Q: The surface this antibody Fv covers is a helix and the neighboring loops of a YolD-like protein from Gracilibacillus.

The target sequence is: MEKDMEKPILSVDQLEEMETTLNEALENSLPVTIKYHKNKRIHQVTGSIKTPKNGKITIVTSDDILFINIGEIIGVNTL

The starting Fv is: VH: QVQLQQSGAELVKPGASVKLSCKASGYSGPLLNINWVRQRPEQGLEWIGWINLSDGDAQYNEKFKGKATLTTDTSSSTAYMQLSRLTSEDSAVYFCARSGFLLYFDYWGQGTLVTVSA VL: DIVMTQSPATLSVTPGDRVSLSCRASQSVSYYLHWYQQKSHESPRLLIKYVDSLQSGIPSRFSGSGSGSDFTLSINSVEPEDVGVYYCQNTTQTPTTFGAGTKLELK

A model of the two together, with the target as the first chain:
């Protein structure tokens, strides 16, 4: 049974922490796991990131290239 | 601390091209992207584009495609912007500025004045 | 492109006044809204990122508020050194865009 999820509300402190992680990953070519909220669902993807274009972060997995709206990101971890 | 040093003022004729430089030094954090911003006399700020000093990846404001060309010299930590086919409308101060993941600018160069005069 | 509309265009104040500068976006920018100060003959300086996060070294008299499409930069007691032009910027999409600025001047 599929359930809709409300988008988590992030504080400015949480946004700054995610930005710090993303900046370090971009600089050092570190893979990341990104949690994002889209279409009332929480998704997760792991891969290498590139500098965002057109408001979207590019993430390259072994099989795919995905584009995630920056405003949809709710969590970021390095591996 | 990060410092961005820009090349000196340019006085050029219409139709010419100029190449501006922005050298980054004194790194205290990630040095990801060098952005270029135009400020025409008594006007606001217009983003031109960015280039990544490490890999040369770039993005342009569509308004400036064909006008601006961004390049890098990674060995000297220098970004360049060439402005082509100059007209009097291109007379402005051109700033370079650093950004990371988002395109907000925490460090700015001192600006380069470009004057296009017949 | 997202249009950022700043008002007023010019604000004349007396030192000690509390002032508010308005910035409105043509569509929601969530909290990806940043403020800059540019003094005469200087480069812009980042004052506030993410609506209300004050940069290191910026006096505490500056503050930001708002969300979505309506934002305010406040100075709770203007000082003479605050003279300059203030710009808001959105970073939700490309091109990143700035407002036309609010010029703050002393009476």
């Amino acid at each position: 049974m599929e359930k809709d999820m409300e988008k988590p509300i992030l504080s400015v402190d949480q946004l700054e922490e995610m930005e710090t992680t993303l900046n370090e990953a971009l600089e050092n070519s570190l893979p990341v796991t990104i949690k994002y909220h889209k279409n009332k669902r929480i998704h997760q993807v792991t891969g290498s990131i590139k500098t965002p274009k057109n408001g979207k972060i590019t993430i390259v997995t072994s099989d795919d290239i995905l584009f995630i709206n920056i405003g949809e990101i709710i969590g970021v971890n390095t591996l | 601390q990060v410092q961005l040093q820009q090349s000196g003022a340019e006085l050029v004729k219409p139709g010419a091209s100029v190449k501006l430089s922005c050298k980054a030094s004194g790194y205290s954090g990630p040095l990801l992207n060098i952005n270029w911003v135009r400020q025409r006399p008594e006007q606001g700020l217009e983003w031109i584009g960015w280039i990544n000093l490490s890999d040369g990846d770039a993005q342009y404001n569509e308004k400036f495609k064909g006008k601006a060309t961004l390049t890098t010299d990674t060995s000297s930590s220098t970004a360049y912007m060439q402005l082509s086919r100059l007209t009097s409308e291109d007379s402005a101060v051109y700033f370079c500025a650093r950004s990371g993941f988002l395109l907000y600018f925490d460090y700015w160069g001192q600006g380069t004045l470009v004057t296009v005069s017949a | 492109d997202i249009v950022m509309t700043q008002s007023p265009a010019t604000l004349s104040v007396t030192p000690g006044d509390r002032v508010s500068l308005s910035c409105r976006a043509s569509q929601s920018v969530s909290y990806y809204l940043h403020w800059y100060q540019q003094k005469s003959h200087e480069s812009p300086r980042l004052l506030i990122k993410y609506v209300d996060s004050l940069q290191s070294g910026i006096p505490s008299r500056f503050s930001g508020s708002g969300s979505g499409s309506d934002f305010t930069l406040s100075i709770n007691s203007v000082e003479p050194e605050d003279v300059g032009v203030y710009y808001c910027q959105n970073t939700t999409q490309t091109p990143t865009t700035f407002g036309a600025g609010t010029k703050l001047e002393l009476k």

How do they meet?

A: Every structure here is computed, and every effect on binding is inferred from those models rather than measured. HC and LC mark the binder's heavy and light chains, unprefixed residues are the target's, and numbering is sequential along each chain.

HC F101 in CDR-H3 lies against a hydrophobic patch of L22, L26, P52, I57 and I70. On the helix, HC Y104 and LC Y50 hydrogen-bond to E19, while CDR-H2 meets the loop carrying T51, K53 and N54.

Q: The starting design is our reference until something beats it. The first trial is HC S54Y, at a CDR-H2 serine with no steady target contact. What is the predicted consequence for binding?

A: Decline. The variant has no reliably predicted pose, so there are no contacts to explain why.

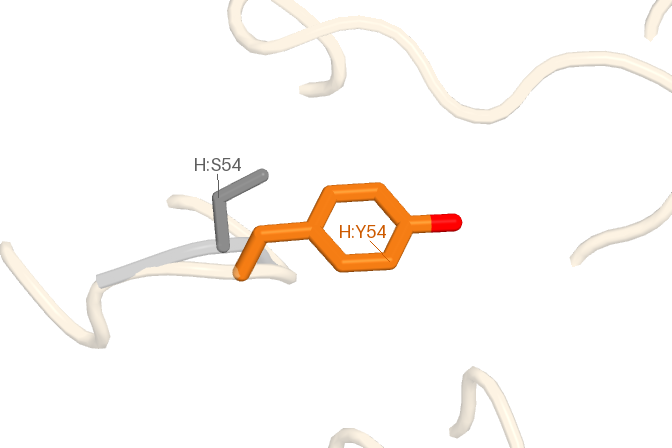
HC S54Y is overlaid on the earlier pose, with the old side chain gray and the new one orange; target residues, blue in close-ups, are too distant to appear. Throughout, dashed lines are the polar contacts of just the one model drawn; only those that persist from model to model count as bonds in the text.

Q: HC P30 in CDR-H1 rests against E27. Would HC P30I be expected to bind better or worse than the reference?

A: Far worse. The complex cannot be modelled with confidence. Proline restricts the backbone, so it may help hold this loop in shape.

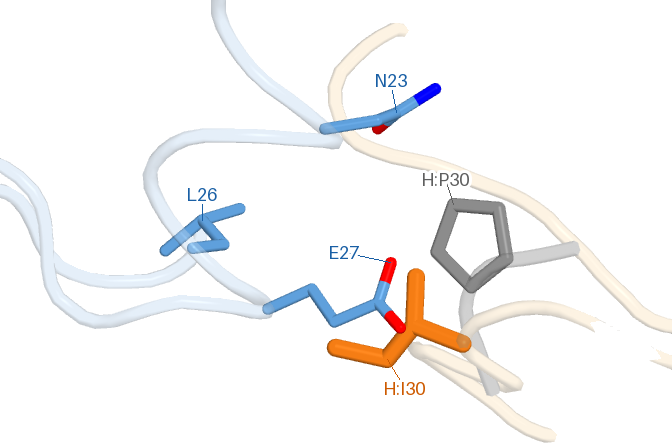
HC P30I is shown with N23, L26 and E27.

Q: HC D57 forms a salt bridge with K53, and LC T94 touches N54 and hydrogen-bonds to its backbone. Is predicted binding worse or better with HC D57E plus LC T94L?

A: Much worse, with no dependable pose. The longer acid might misplace its charge, and leucine has no hydroxyl for hydrogen bonding, but the effects cannot be separated.

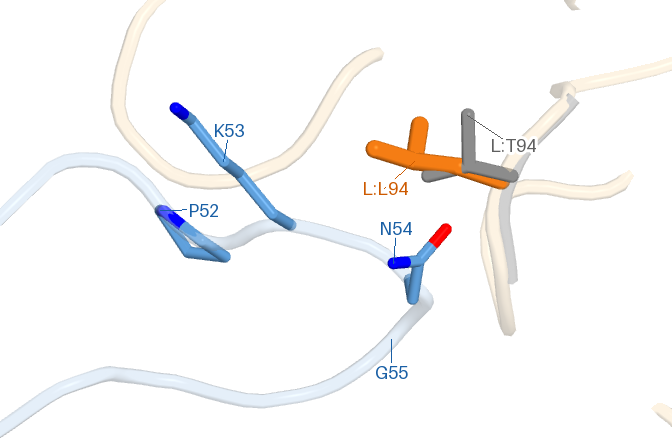
LC T94L is overlaid on the earlier pose beside P52, K53, N54 and G55.

Q: LC T94H replaces that same threonine, together with LC Y31F at a CDR-L1 tyrosine that touches L15. Briefly, what is the predicted consequence?

A: A large decline. Again the binder's placement is uncertain. Either the missing tyrosine hydroxyl or the bulkier histidine could be responsible.

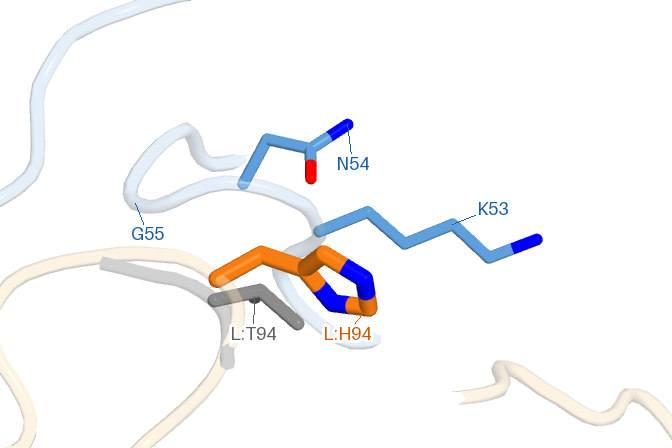
LC T94H is overlaid on the earlier pose near K53, N54 and G55.

Q: LC Y31L changes the tyrosine beside L15, while HC L103A trims a CDR-H3 residue with no stable contact. Would this variant be expected to bind better or worse?

A: Better, and it becomes the reference. LC L31 still touches L15, and HC A103 stays off the target. HC F101 exchanges I70 for I49, and HC L102 gains E19. The smaller alanine may let CDR-H3 settle differently, though neither change can be credited alone.

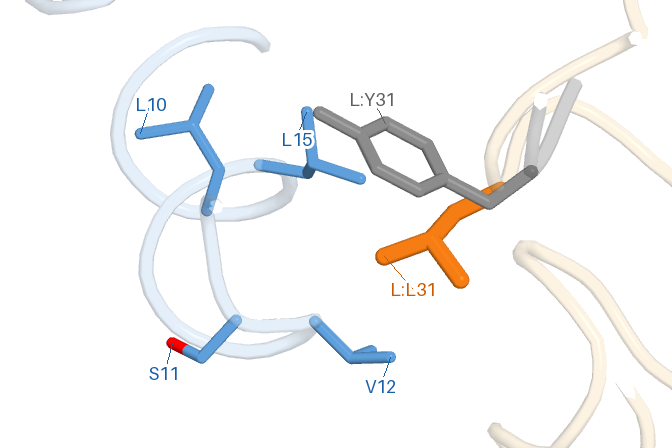
LC Y31L is shown with L10, S11, V12 and L15.

Q: LC Q93 in CDR-L3 only grazes G55. Is modelled binding worse or better with LC Q93R?

A: Neither, so the reference stays. The arginine finds no steady partner, which probably leaves its charge unused. Elsewhere, LC L31 reaches S11 and LC T94 loses its hydrogen bond to N54.

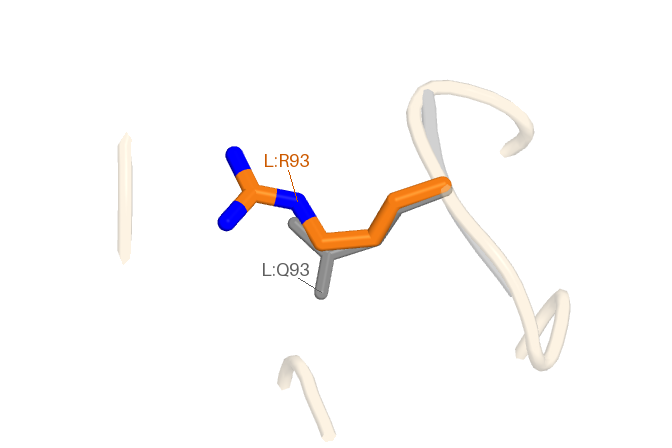
LC Q93R is shown with the old binder overlaid on the new pose and no target residue near enough to draw.

Q: HC G100 in CDR-H3 has no steady contact. How would you sum up the predicted effect of HC G100S?

A: A steep decline. The serine gains a hydrogen bond to E19, while the bond from LC T94 to N54 disappears. These contacts hardly explain the drop; the loop may need glycine's small size or backbone freedom.

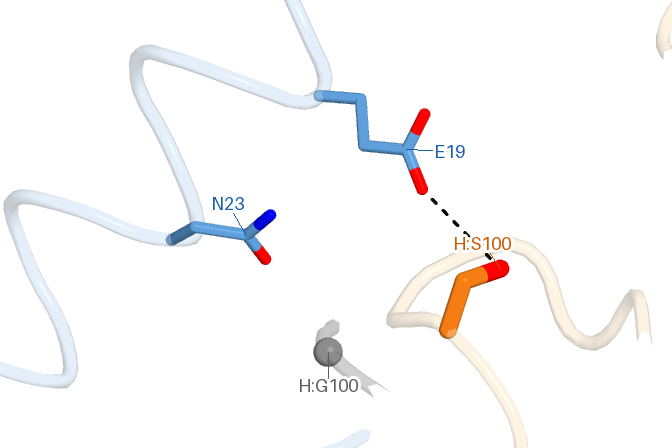
HC G100S is shown with E19 and N23.

Q: HC L102 lies against E19 and I70, and LC S30 has no regular partner. Would HC L102M with LC S30E be predicted to bind better or worse than the reference?

A: Better, and both carry forward. HC M102 keeps the leucine's partners, and LC E30 forms a salt bridge with K7. LC L31 adds S11 and V12, although LC T94 loses its bond to N54. The charge pair and methionine's flexibility are both plausible contributors.

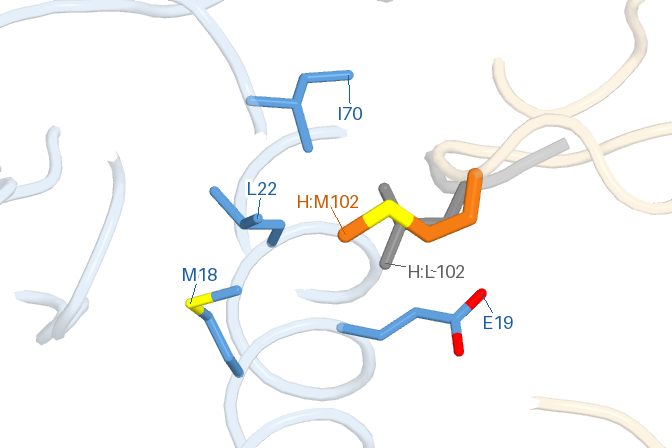
HC L102M is shown with M18, E19, L22 and I70.

Q: HC L32 in CDR-H1 starts out against N23, L26 and E27, but has no steady contact in the current reference. Is predicted binding worse or better with HC L32D?

A: Better, making this the reference. HC D32 touches P52. HC L31 leaves N23 and L26 and makes a backbone hydrogen bond to T51, HC N33 gains K53 and N54, and HC Y27 loses its bond to E27. Replacing the hydrophobic side chain with a short, charged one seems to turn CDR-H1 from the helix toward the target's loop.

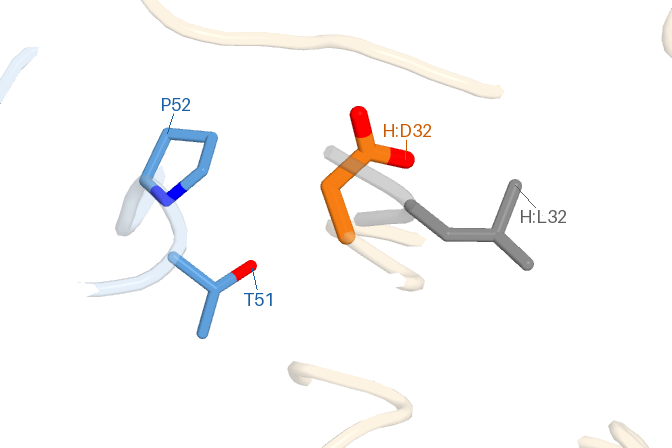
HC L32D is shown beside T51 and P52, with the old binder overlaid on the new pose.

Q: LC Y32 touches L15, I70 and G71 and hydrogen-bonds to the I70 backbone. What is the predicted effect of LC Y32F?

A: Negligible. The ring keeps L15 and G71 but loses I70, and LC E30 packs less against K7. The hydroxyl's bond appears dispensable, though the reference keeps tyrosine.

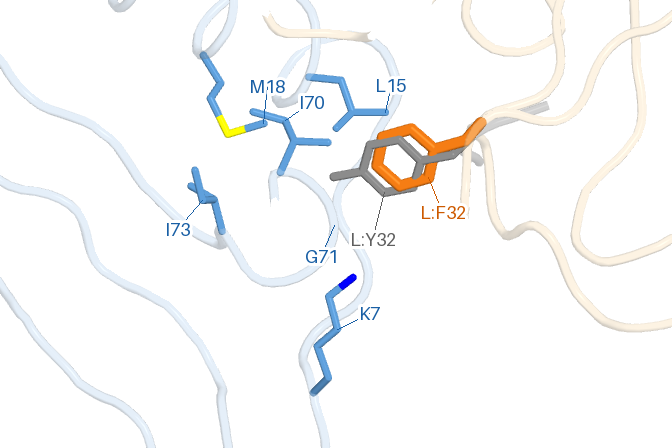
LC Y32F is shown with K7, L15, M18, I70, G71 and I73.

Q: Suppose LC Y32F comes with HC S54Y, whose serine now brushes T51. Would that be expected to bind better or worse?

A: About the same, so neither is kept. HC Y54 rests on T51 and LC F32 on L15, I70 and G71, while LC E30 loses packing with K7 and I9. HC S54Y is tolerated here, unlike in the starting design, suggesting that its effect depends on its surroundings.

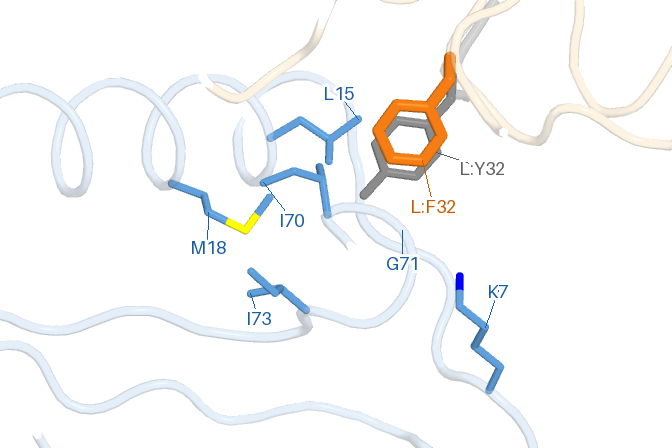
LC Y32F in the paired variant is shown with K7, L15, M18, I70, G71 and I73.

Q: HC N35 in CDR-H1 hydrogen-bonds to N54. Is computed binding worse or better with HC N35S?

A: Far worse. The serine makes no lasting contact, and HC L31, HC D32 and HC N33 lose contacts with T51, P52 and K53, respectively. Serine is probably too short for a bond that steadies this whole stretch.

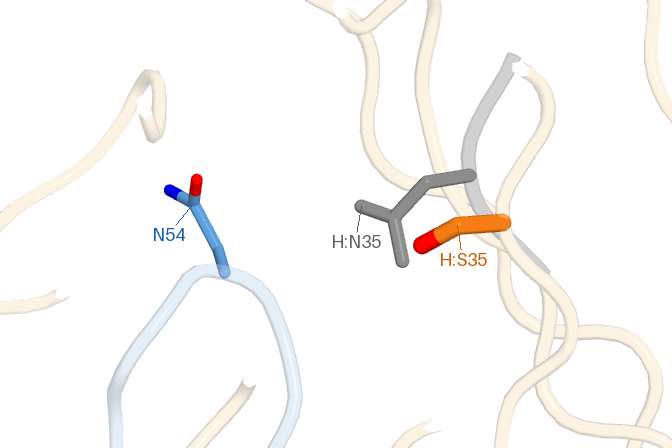
HC N35S is shown with N54.

Q: HC D32 touches P52, and HC D57 pairs with K53. In brief, what is predicted for HC D32E together with HC D57N?

A: A large decline. Neither new residue holds the target, HC N33 loses K53 and N54, and HC L31 returns to the helix. Removing the charge facing K53 is a plausible cause, but so is lengthening the acid beside P52.

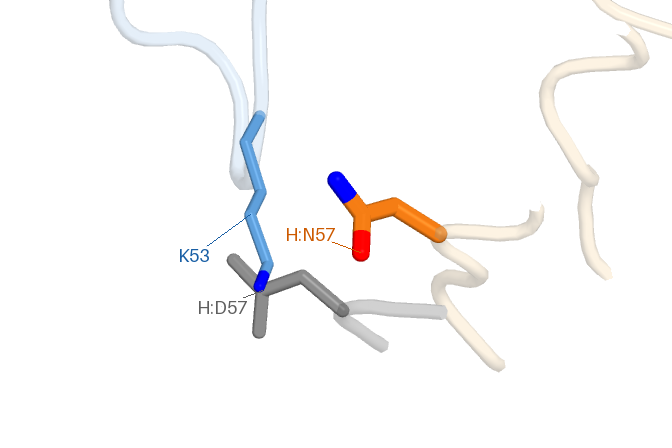
HC D57N is shown with K53.

Q: LC T94 now only skims N54. Would LC T94S be predicted to bind better or worse than the reference?

A: Neither, and threonine stays. The serine has no steady contact, and there is apparently little left to lose at this position.

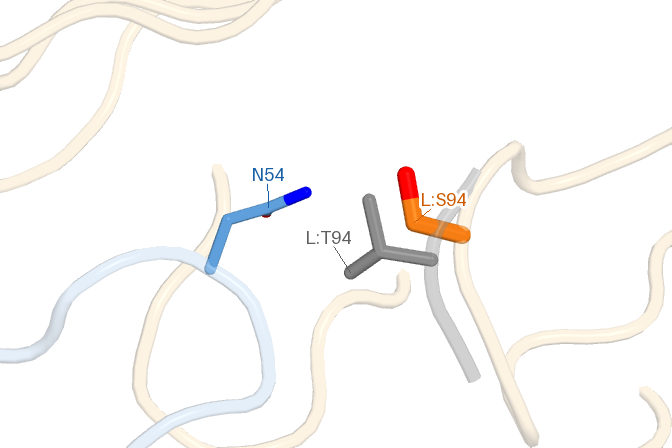
LC T94S is shown with N54.

Q: HC D55 in CDR-H2 also forms a salt bridge with K53. Is predicted binding worse or better with HC D55N?

A: Much worse. The bridge disappears and the binder shifts, with CDR-H1 losing contacts at T51 and P52 and HC L31 moving back to N23 and L26. Asparagine is nearly the same size as aspartate, so this single change points to the charge as what matters.

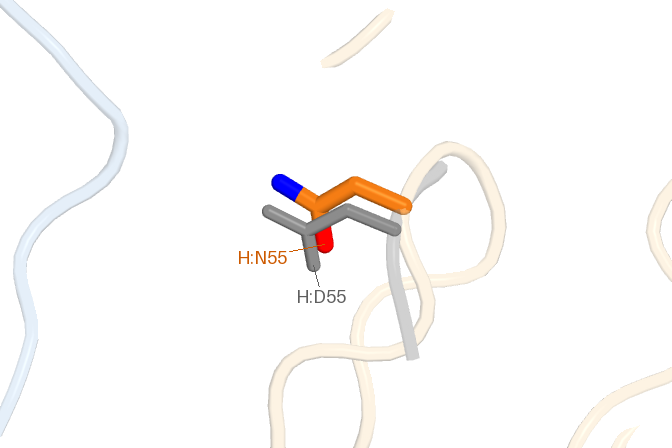
HC D55N is shown with the old binder overlaid on the new pose and no target residue within drawing range.

Q: LC T92 in CDR-L3 makes marginal contact with G71. What is the predicted consequence of LC T92L?

A: Improvement. It becomes the reference. The leucine lies against G71, where the lack of a side chain probably leaves room for a longer hydrophobic group. HC S54 gains a hydrogen bond to T51 as HC L31 loses its own, and LC L31 lets go of L15.

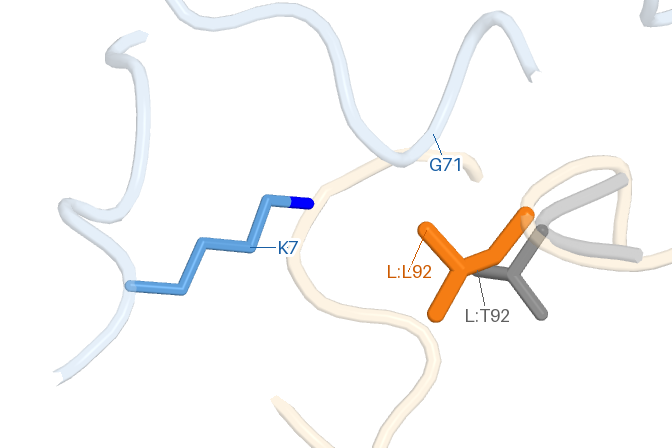
LC T92L is shown with K7 and G71.

Q: HC G100 now just reaches P52. Would HC G100A be expected to bind better or worse?

A: Worse than the reference. The alanine sits against P52, but HC N52 loses its hydrogen bond to T51 and LC L92 loses G71. As with serine, a local gain comes with an overall loss, suggesting that even a small side chain here disturbs the fit.

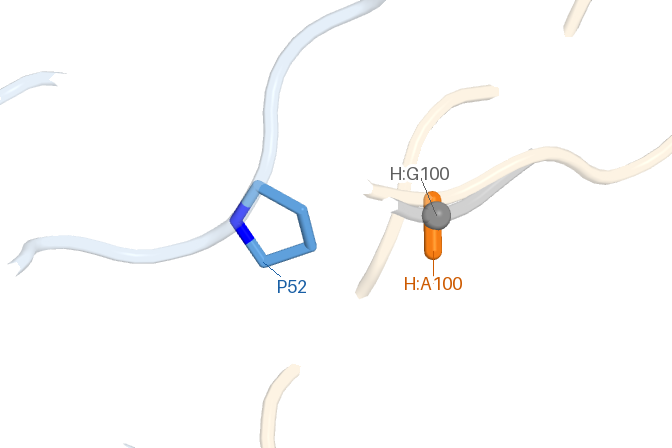
HC G100A is shown with P52.

Q: HC N33 hydrogen-bonds to the P52 backbone and touches N54. Is modelled binding worse or better with HC N33R?

A: Far worse. The arginine keeps the backbone bond but lies against T51 and P52. HC P30 loses L26, HC D32 loses P52 and HC W50 loses N54, although HC L31 picks up L26 and HC Q59 picks up N54. A long, positive side chain may crowd this site and sit poorly near K53.

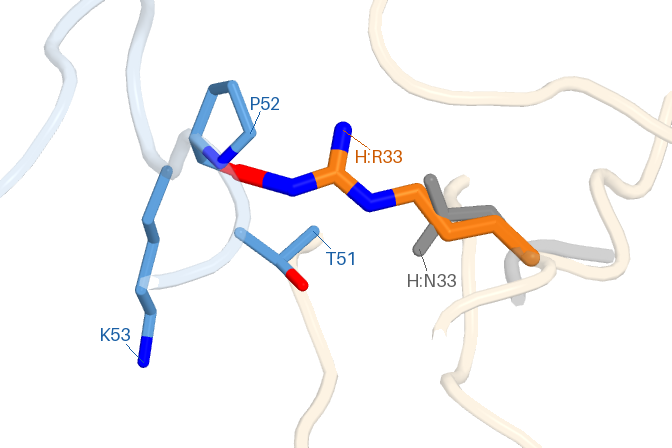
HC N33R is shown beside T51, P52 and K53, with the old binder overlaid on the new pose.

Q: Which design is best overall?

A: The one carrying HC L32D, HC L102M, HC L103A, LC S30E, LC Y31L and LC T92L. Its interface is confidently modelled, and it is predicted to bind far better than the start.

Its sequence is: VH: QVQLQQSGAELVKPGASVKLSCKASGYSGPLDNINWVRQRPEQGLEWIGWINLSDGDAQYNEKFKGKATLTTDTSSSTAYMQLSRLTSEDSAVYFCARSGFMAYFDYWGQGTLVTVSA VL: DIVMTQSPATLSVTPGDRVSLSCRASQSVELYLHWYQQKSHESPRLLIKYVDSLQSGIPSRFSGSGSGSDFTLSINSVEPEDVGVYYCQNTLQTPTTFGAGTKLELK

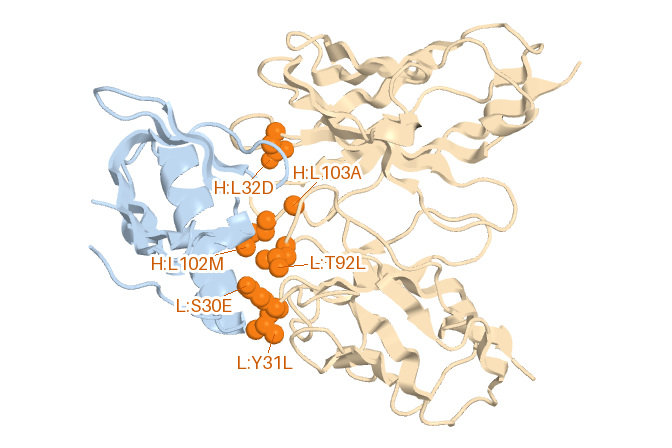
The whole final complex is shown with the target pale blue, the binder pale orange and the side chains that differ from the start as orange spheres.

Q: What does this target want from a binder?

A: Along the loop from T51 to N54, the predictions favor short polar side chains. HC D55 and HC D57 pair with K53, HC N33 and HC N35 hydrogen-bond to P52 and N54, and HC D32 sits beside P52.

On the helix and adjoining patch, they favor hydrophobic packing: aromatic HC F101 among L22, L26, I49 and I57, HC M102 against M18 and I70, a ring at LC 32 over L15, and LC L92 on G71. Polar partners surround this core, with HC Y104, LC Y50 and LC K49 at E19, LC S53 at E16, and LC E30 at K7. Several of these roles rest on modelled contacts alone.

The predictions argue against neutralizing the acids facing K53, shortening HC N35, putting arginine at HC 33, or replacing HC P30 or HC G100. They favor added contacts that leave the hold on the target's loop intact.